A nanobody against the loops of a bacterial thioredoxin

How does a binder grip a patch made largely of loops? This site on a Saganbacteria thioredoxin mixes exposed nonpolar side chains with backbone groups that need hydrogen-bond partners, and it has charged residues along its edge. A nanobody has to cover the greasy parts without leaving the polar ones buried and unpaired. All structures and rankings here come from computation, and no affinity has been measured.

The target sequence: MHNYQSTKGISDLSVALKSGRPVVVKLGADWCPPCRQMKPILTELKQELDGKAVILDLDIEKNRDLAKQFKVTLIPTTIFYDKSGKVKSVKVGFLSKQQIKRELGL

The starting nanobody: QVQLVESGGGLVQAGGSLRLSCAASGYTSSILQMGWFRQAPGKEREGVAAMDPSGTKTLYADSVKGRFTISRDKGKNTVYLQMDSLKPEDTATYYCAALEEPSDDTNKLHWGQGTQVTVSS

Residues are numbered sequentially along each chain, with no antibody numbering scheme. At the start, the binder's CDR1 meets target Pro34, Leu74 and Ile75, and its Gln33 hydrogen-bonds to the Ile75 backbone. CDR2 covers target Trp31 and Thr73, while CDR3 runs along target Val92, Gly93 and Phe94. In the framework, Glu46 and Asp62 form salt bridges with the target's basic edge. This design is the first lead, and each candidate is built from the current lead and compared with it.

1. Ala50→Val and Leu59→Gln, both in CDR2, are predicted to destabilize the complex severely. In the lead, Ala50 sits against target Thr73 and Leu74, and Leu59 rests on target Trp31, Thr73 and Ile75. The candidate has no reliable binding mode. Valine may crowd its spot, or glutamine may be too polar for its neighbors, but the pair cannot separate these explanations.

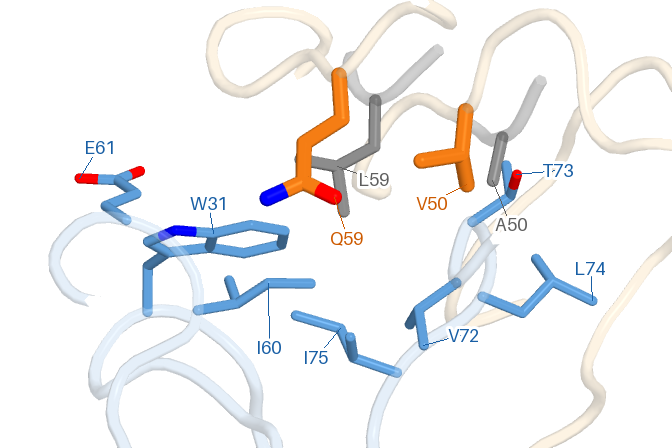
Leu59→Gln and Ala50→Val near target Trp31, Thr73, Leu74 and Ile75, with old side chains gray, new ones orange and target residues blue. The close-ups each come from a single predicted structure, whose polar contacts are dashed; the discussion ignores those that don't recur across predictions.

2. Ala50→Ser in CDR2 and Asp105→Trp in CDR3 leave the score essentially unchanged. Serine stays against target Thr73 and hydrogen-bonds to its backbone, but gives up Leu74. Tryptophan leans on target Phe94, whereas the aspartate touched Ser96 and made a backbone hydrogen bond with Gln99. Gains and losses may simply cancel, and the lead is kept.

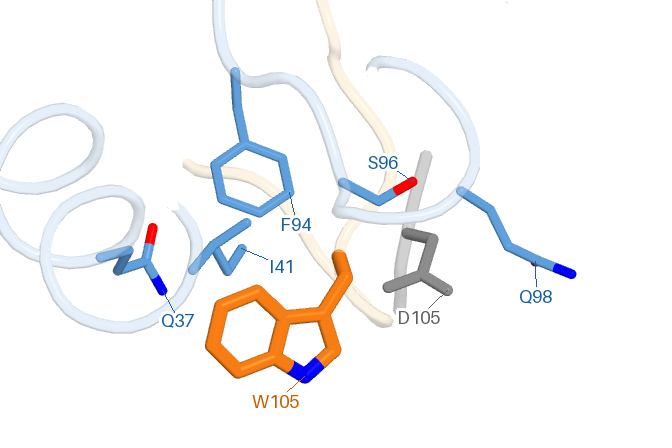
Asp105→Trp with target Gln37, Phe94 and Ser96.

3. The next candidate combines Ala50→Gly in CDR2 with Ala97→Gly, Pro102→Phe and Asn107→His in CDR3, and it is inferior by the score. Gly50 only grazes target Thr73 and Leu74, Gly97 loses a faint touch on Leu74, and Phe102 leaves Phe94. His107 reaches target Pro34 and Phe94 but lacks the asparagine's hydrogen bonds to the Val92 and Phe94 backbone. The loss seems to be spread over both packing and polar contacts.

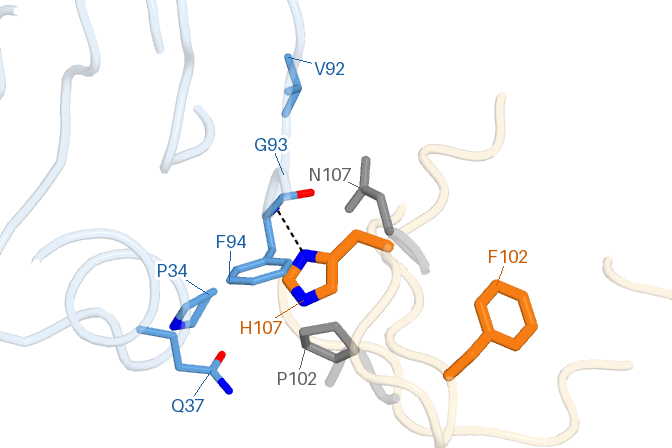
Asn107→His and Pro102→Phe with target Pro34, Val92, Gly93 and Phe94.

4. For Lys57→Leu and Leu59→Trp in CDR2, with Leu99→Arg and Leu109→Tyr in CDR3, the predicted effect is strongly negative. No dependable pose emerges. The two CDR2 residues originally flank target Trp31, Leu99 lies against target Pro34, Leu74 and Gly93, and Leu109 covers Val92. Arginine brings charge into a nonpolar spot and the rings need extra room, so several causes are plausible.

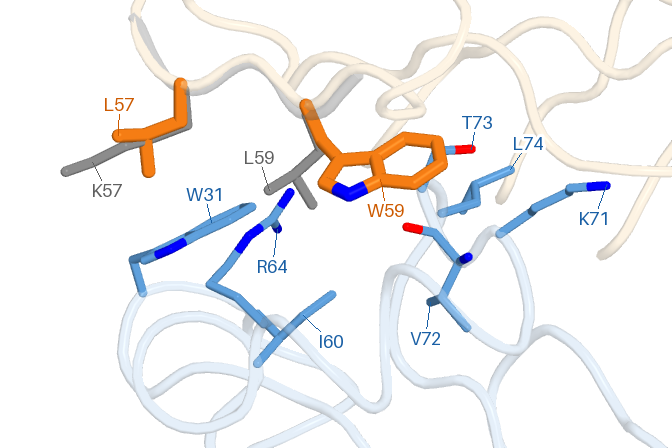
Leu59→Trp and Lys57→Leu, laid onto the earlier pose, near target Trp31 and Thr73.

5. Leu59→Met in CDR2 joins Ala97→Val, Pro102→Trp and Leu109→Tyr in CDR3, and the result is far inferior by the score. The model cannot place this binder with confidence. The original residues face target Trp31, Leu74, Phe94 and Val92, respectively, and the replacements are mostly bulkier. Hydrophobic character alone is apparently not enough to preserve the fit.

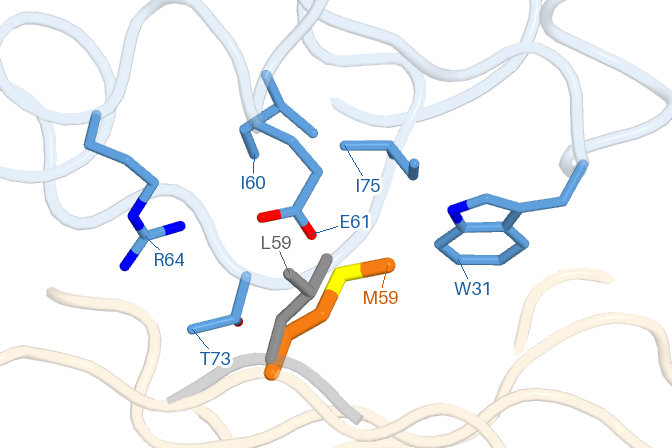
Leu59→Met, laid onto the earlier pose, beside target Trp31, Thr73 and Ile75.

6. Leu32→Phe in CDR1, Ala50→Phe and Leu59→Met in CDR2, and Leu99→Val in CDR3 are together predicted to destabilize the complex greatly. The docking becomes uncertain. Phenylalanine may be too large where a methyl group met target Thr73 and Leu74, though the other substitutions also disturb packing on target Pro34 and Trp31.

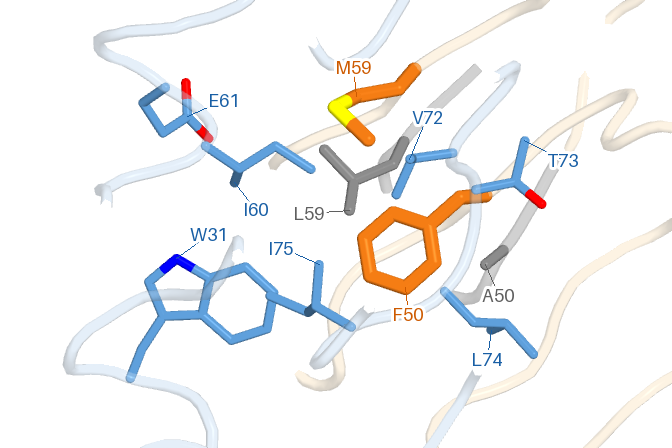
Leu59→Met and Ala50→Phe with target Trp31, Thr73, Leu74 and Ile75.

7. Asn107→Leu, alone in CDR3, has a large negative predicted effect. The asparagine lies against target Gly93 and Phe94 and hydrogen-bonds to the backbone of Val92 and Phe94. Leucine is similar in size but its side chain cannot make such bonds, and no convincing pose remains. This suggests that the exposed backbone needs a polar partner.

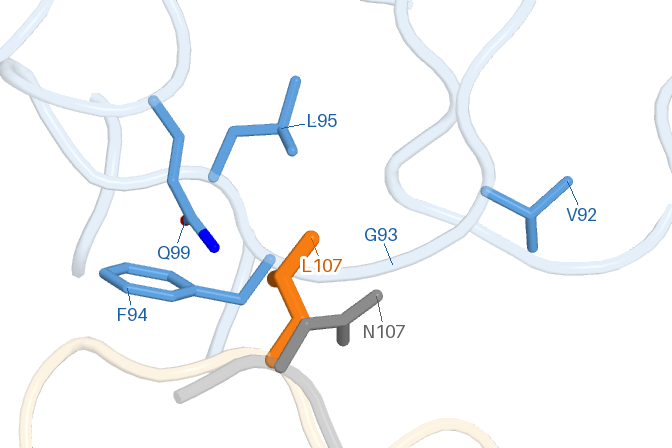
Asn107→Leu, laid onto the earlier pose, beside target Val92, Gly93 and Phe94.

8. Asp52→Trp in CDR2 is inferior by the score. The aspartate rests against target Trp31, but the new ring settles on target Cys32 and Pro33 instead. Farther away, binder Asn107 loses its hydrogen bond to the Phe94 backbone. The bulky ring may nudge the whole binder out of register.

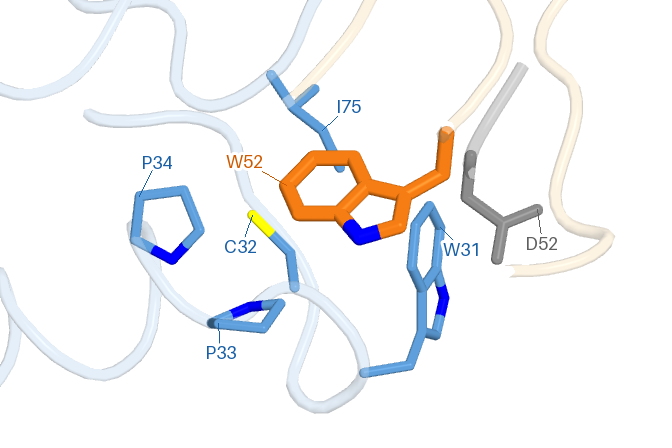
Asp52→Trp with target Trp31, Cys32 and Pro33.

9. Pro102→Ile in CDR3 is predicted to stabilize the complex, and this candidate becomes the current lead. Proline touched target Phe94, yet isoleucine makes no lasting contact. Instead, binder Asp105 moves onto Phe94, Asp104 gains a backbone hydrogen bond with target Gln37, and Leu59 trades target Thr73 for Glu61. Binder Ala50 and Leu99 lose target Leu74. The benefit is probably indirect, perhaps because removing the proline ring lets the loop settle differently.

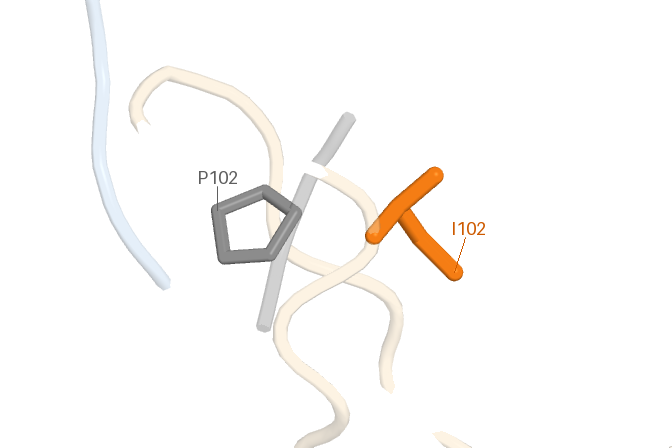
Pro102→Ile, with the old binder laid onto the new pose and no target residue near enough to draw.

10. With Leu32→Val in CDR1, the predicted effect is negative. Leucine reaches target Pro34, which the shorter valine only brushes. Neighboring binder Gln33 also loses its packing on target Ile75, and Ala50 regaining Leu74 does not make up the difference. Reach appears to matter here.

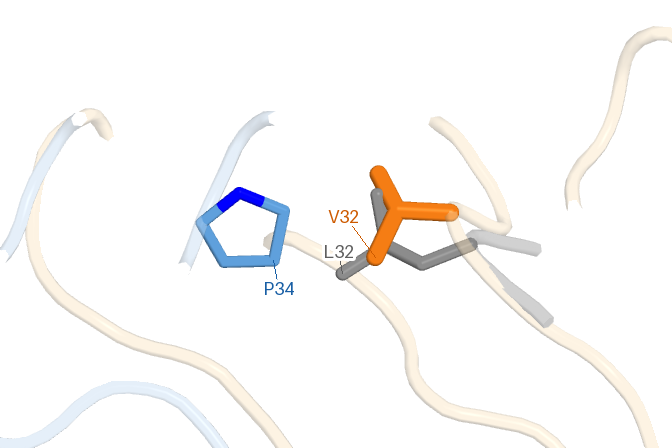
Leu32→Val beside target Pro34.

11. Gln33→Phe in CDR1, Asp52→Trp in CDR2, and Leu99→Ile and Asp105→Leu in CDR3 make a candidate that is far inferior by the score. The binder adopts another pose, with Phe33, Trp52 and Ile99 gathered on target Trp31, while Leu105 packs on Phe94 and pairs with its backbone. Gln33's packing on target Leu74 and Ile75 is gone, along with its backbone anchor at Ile75. The new nonpolar cluster seems a poor exchange.

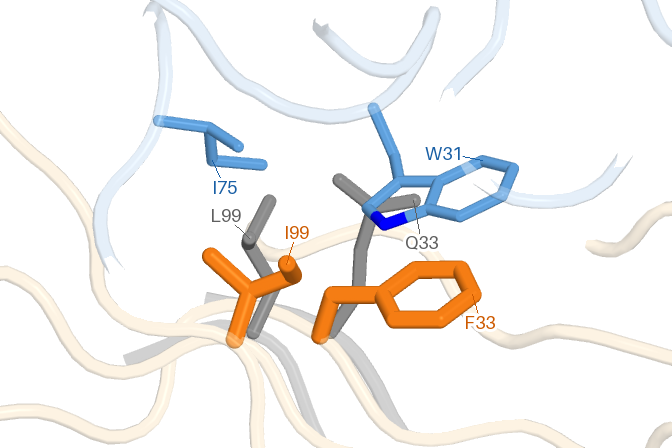
Gln33→Phe and Leu99→Ile with target Trp31 and Ile75, the old binder laid onto the new pose.

12. Leu32→Asp in CDR1, Ala50→Tyr and Lys57→Met in CDR2, and Asp104→Val in CDR3 are predicted to destabilize the complex sharply. No pose is trustworthy. Likely liabilities include a charge where leucine covered target Pro34 and a large ring where alanine met Thr73. The contacts with target Trp31 and Gln37 are also at stake, so blame cannot be assigned.

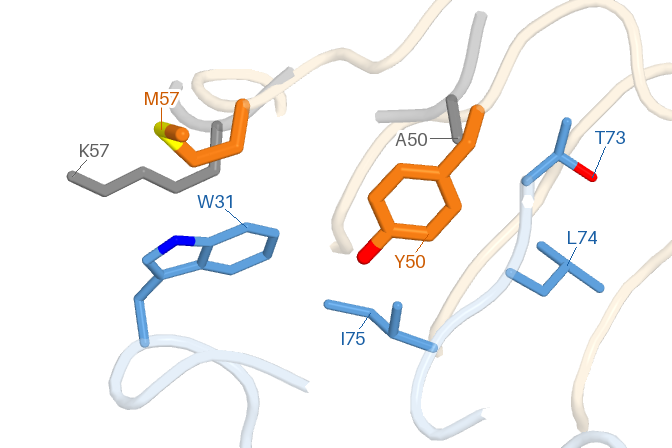
Ala50→Tyr and Lys57→Met with target Trp31, Thr73, Leu74 and Ile75.

13. The predicted effect of Leu59→Ser in CDR2 with Asp105→Glu in CDR3 is strongly negative. In the current lead, Leu59 spans target Trp31, Ile60, Glu61 and Ile75, and Asp105 lies on Phe94. The candidate lacks a well-defined pose. Serine cannot fill the leucine's space, which makes it the likelier culprit, although the longer acid is not cleared.

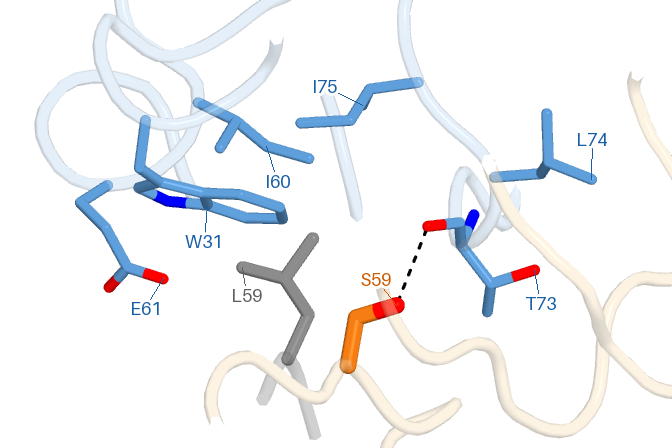
Leu59→Ser among target Trp31, Ile60, Glu61 and Ile75.

14. Ala50→Ser and Lys57→Val in CDR2, plus Asp104→Thr and Asn107→Leu in CDR3, prove far inferior by the score. The binder finds no reliable position. Leu107 again removes a hydrogen-bond partner for the target's Phe94 backbone, and it was enough to upset the pose in candidate 7. Little can therefore be learned about the other substitutions, which face target Thr73, Trp31 and Gln37.

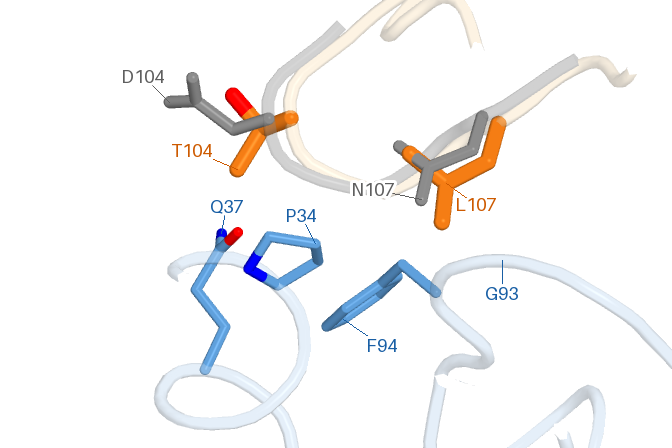
Asn107→Leu and Asp104→Thr, laid onto the earlier pose, near target Gln37, Gly93 and Phe94.

15. Thr58→Ala in CDR2, with Ala97→Gly, Glu101→Trp and Leu109→Ile in CDR3, is predicted to destabilize the complex substantially. Trp101 gains packing on target Gln37 and Phe94, Ile109 keeps Val92, and the smaller residues at 58 and 97 lose only marginal contacts. Binder Asp105 adds hydrogen bonds to target Ser96 and Gln99. However, binder Gly47 loses its backbone pairing with target Lys71, and Asp104 its bond with Gln37. Gains along CDR3 may come at the framework's expense.

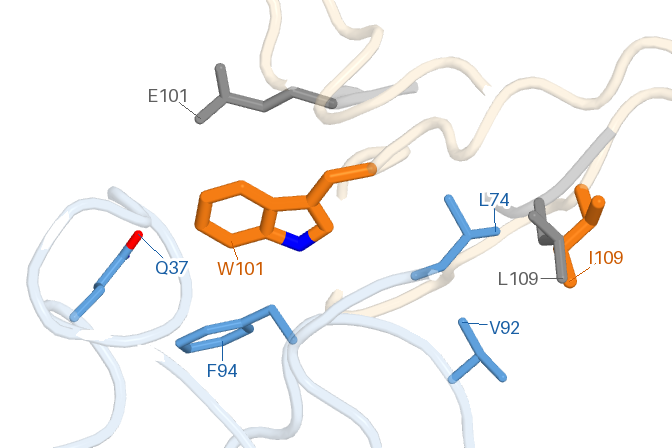
Glu101→Trp and Leu109→Ile with target Gln37, Leu74, Val92 and Phe94.

16. Asp52→Asn in CDR2, with Asp105→Thr, Thr106→Ser and Asn107→Thr in CDR3, is superior by the score and takes over as the current lead. Asn52 stays on target Trp31, Thr105 stays on Phe94, and Ser106 remains peripheral. Thr107 keeps the hydrogen bond to the Phe94 backbone while trading Gly93 for Pro34. Binder Gln33 gains target Trp31, Ala50 regains Leu74 and Glu46 pairs with Lys71, though Leu59 and Asp104 shed contacts. Neutral groups may be easier than acids to bury against aromatic rings, but the credit belongs to the set.

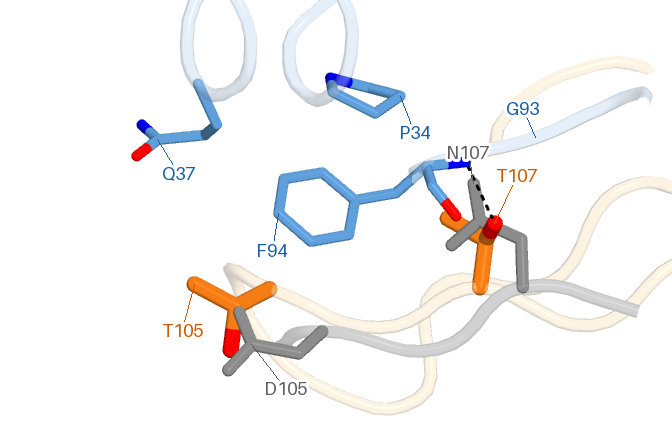
Asn107→Thr and Asp105→Thr with target Pro34, Gln37, Gly93 and Phe94.

17. Met34→Phe in CDR1 and Leu109→Phe in CDR3 have a large negative predicted effect. Phe34, like methionine, hardly reaches target Leu74, while Phe109 adds Leu74 to the existing contact with Val92. Elsewhere, binder Leu59 shifts from target Thr73 to Trp31, Glu46 loses its salt bridge with Lys71, and Asp62 no longer packs on Lys68. The added bulk may tilt the framework away from the basic edge.

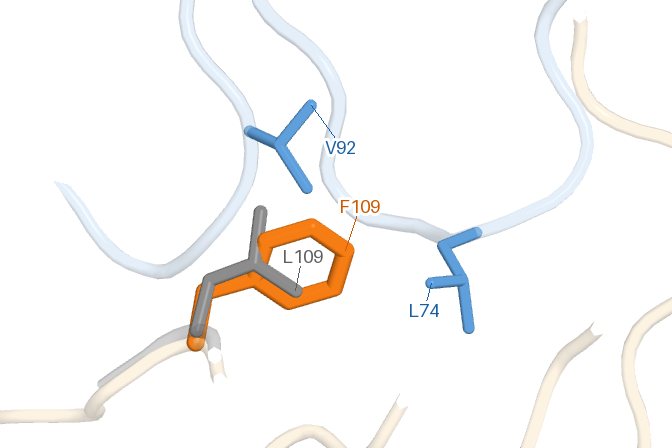
Leu109→Phe with target Leu74 and Val92.

18. Pro53→Ala in CDR2 and Asp104→Ser in CDR3 are predicted to stabilize the complex, and both are carried forward. Position 53 has no persistent target contact before or after. Ser104 skims target Gln37, much as the aspartate skimmed Gln37 and Phe94. These contacts do not explain the gain, which might come from loop shape or the removed charge.

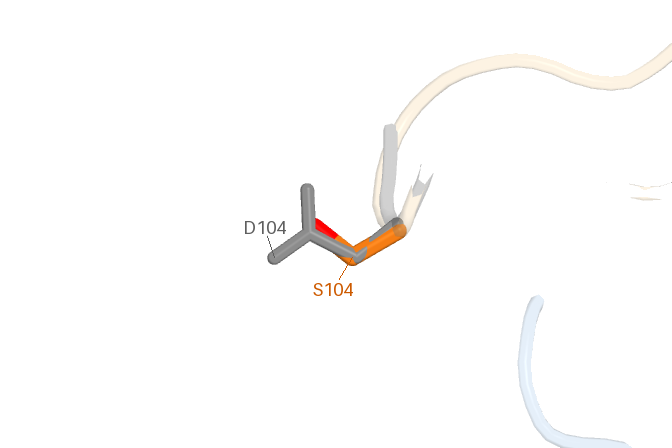
Asp104→Ser, with no target residue near enough to draw.

19. Thr107→Asp in CDR3 is inferior by the score. Aspartate still hydrogen-bonds to the target's Phe94 backbone and touches Gly93 and Phe94, but it loses threonine's packing on Pro34. The bond alone seems insufficient, and partly burying a charge probably adds a cost.

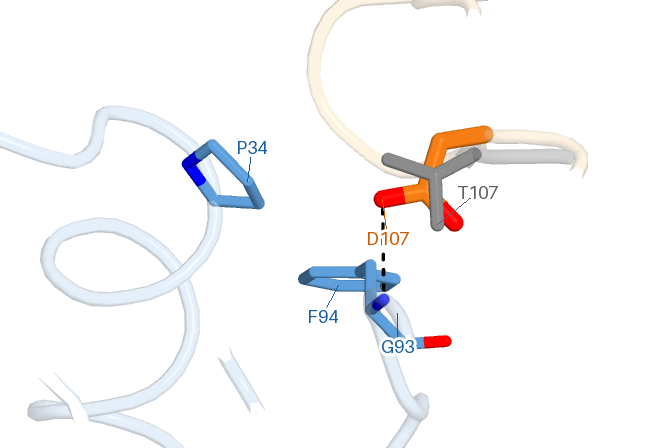
Thr107→Asp with target Pro34, Gly93 and Phe94.

The best design overall is candidate 18, which is far superior to the starting nanobody by the score and has a confidently predicted interface. It carries Asp52→Asn, Pro53→Ala, Pro102→Ile, Asp104→Ser, Asp105→Thr, Thr106→Ser and Asn107→Thr.

Its sequence: QVQLVESGGGLVQAGGSLRLSCAASGYTSSILQMGWFRQAPGKEREGVAAMNASGTKTLYADSVKGRFTISRDKGKNTVYLQMDSLKPEDTATYYCAALEEISSTSTKLHWGQGTQVTVSS

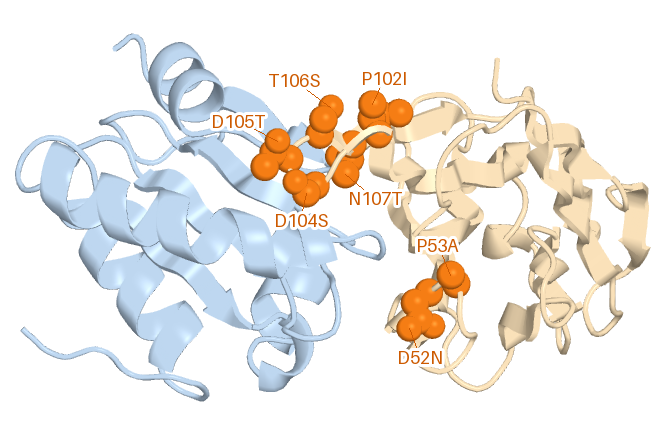
The final complex, with the target pale blue, the binder pale orange and side chains that differ from the start as orange spheres.

What the predictions favor on this target is close, modest-sized packing around backbone hydrogen bonds. Binder position 107 suits a small, neutral, polar side chain such as threonine, which can bond to the target's Phe94 backbone and touch Pro34. Position 32 benefits from leucine's reach toward Pro34. Position 102 does better with isoleucine than proline, even without a steady contact.

The remaining preferences rest on grouped substitutions and are less certain. The predictions favor keeping Gln33 against the target's Ile75 backbone, a small residue at 50 beside Thr73 and Leu74, and leucines at 59, 99 and 109 on Ile60, Gly93 and Val92, respectively. They also favor neutral polar residues at 52, 104 and 105, while retaining framework Glu46, Gly47 and Asp62 against target Lys71 and Lys68. The things to avoid are leucine or an acid at 107, a shorter side chain at 32, tryptophan at 52, and added bulk that wins a local contact while loosening the anchors elsewhere.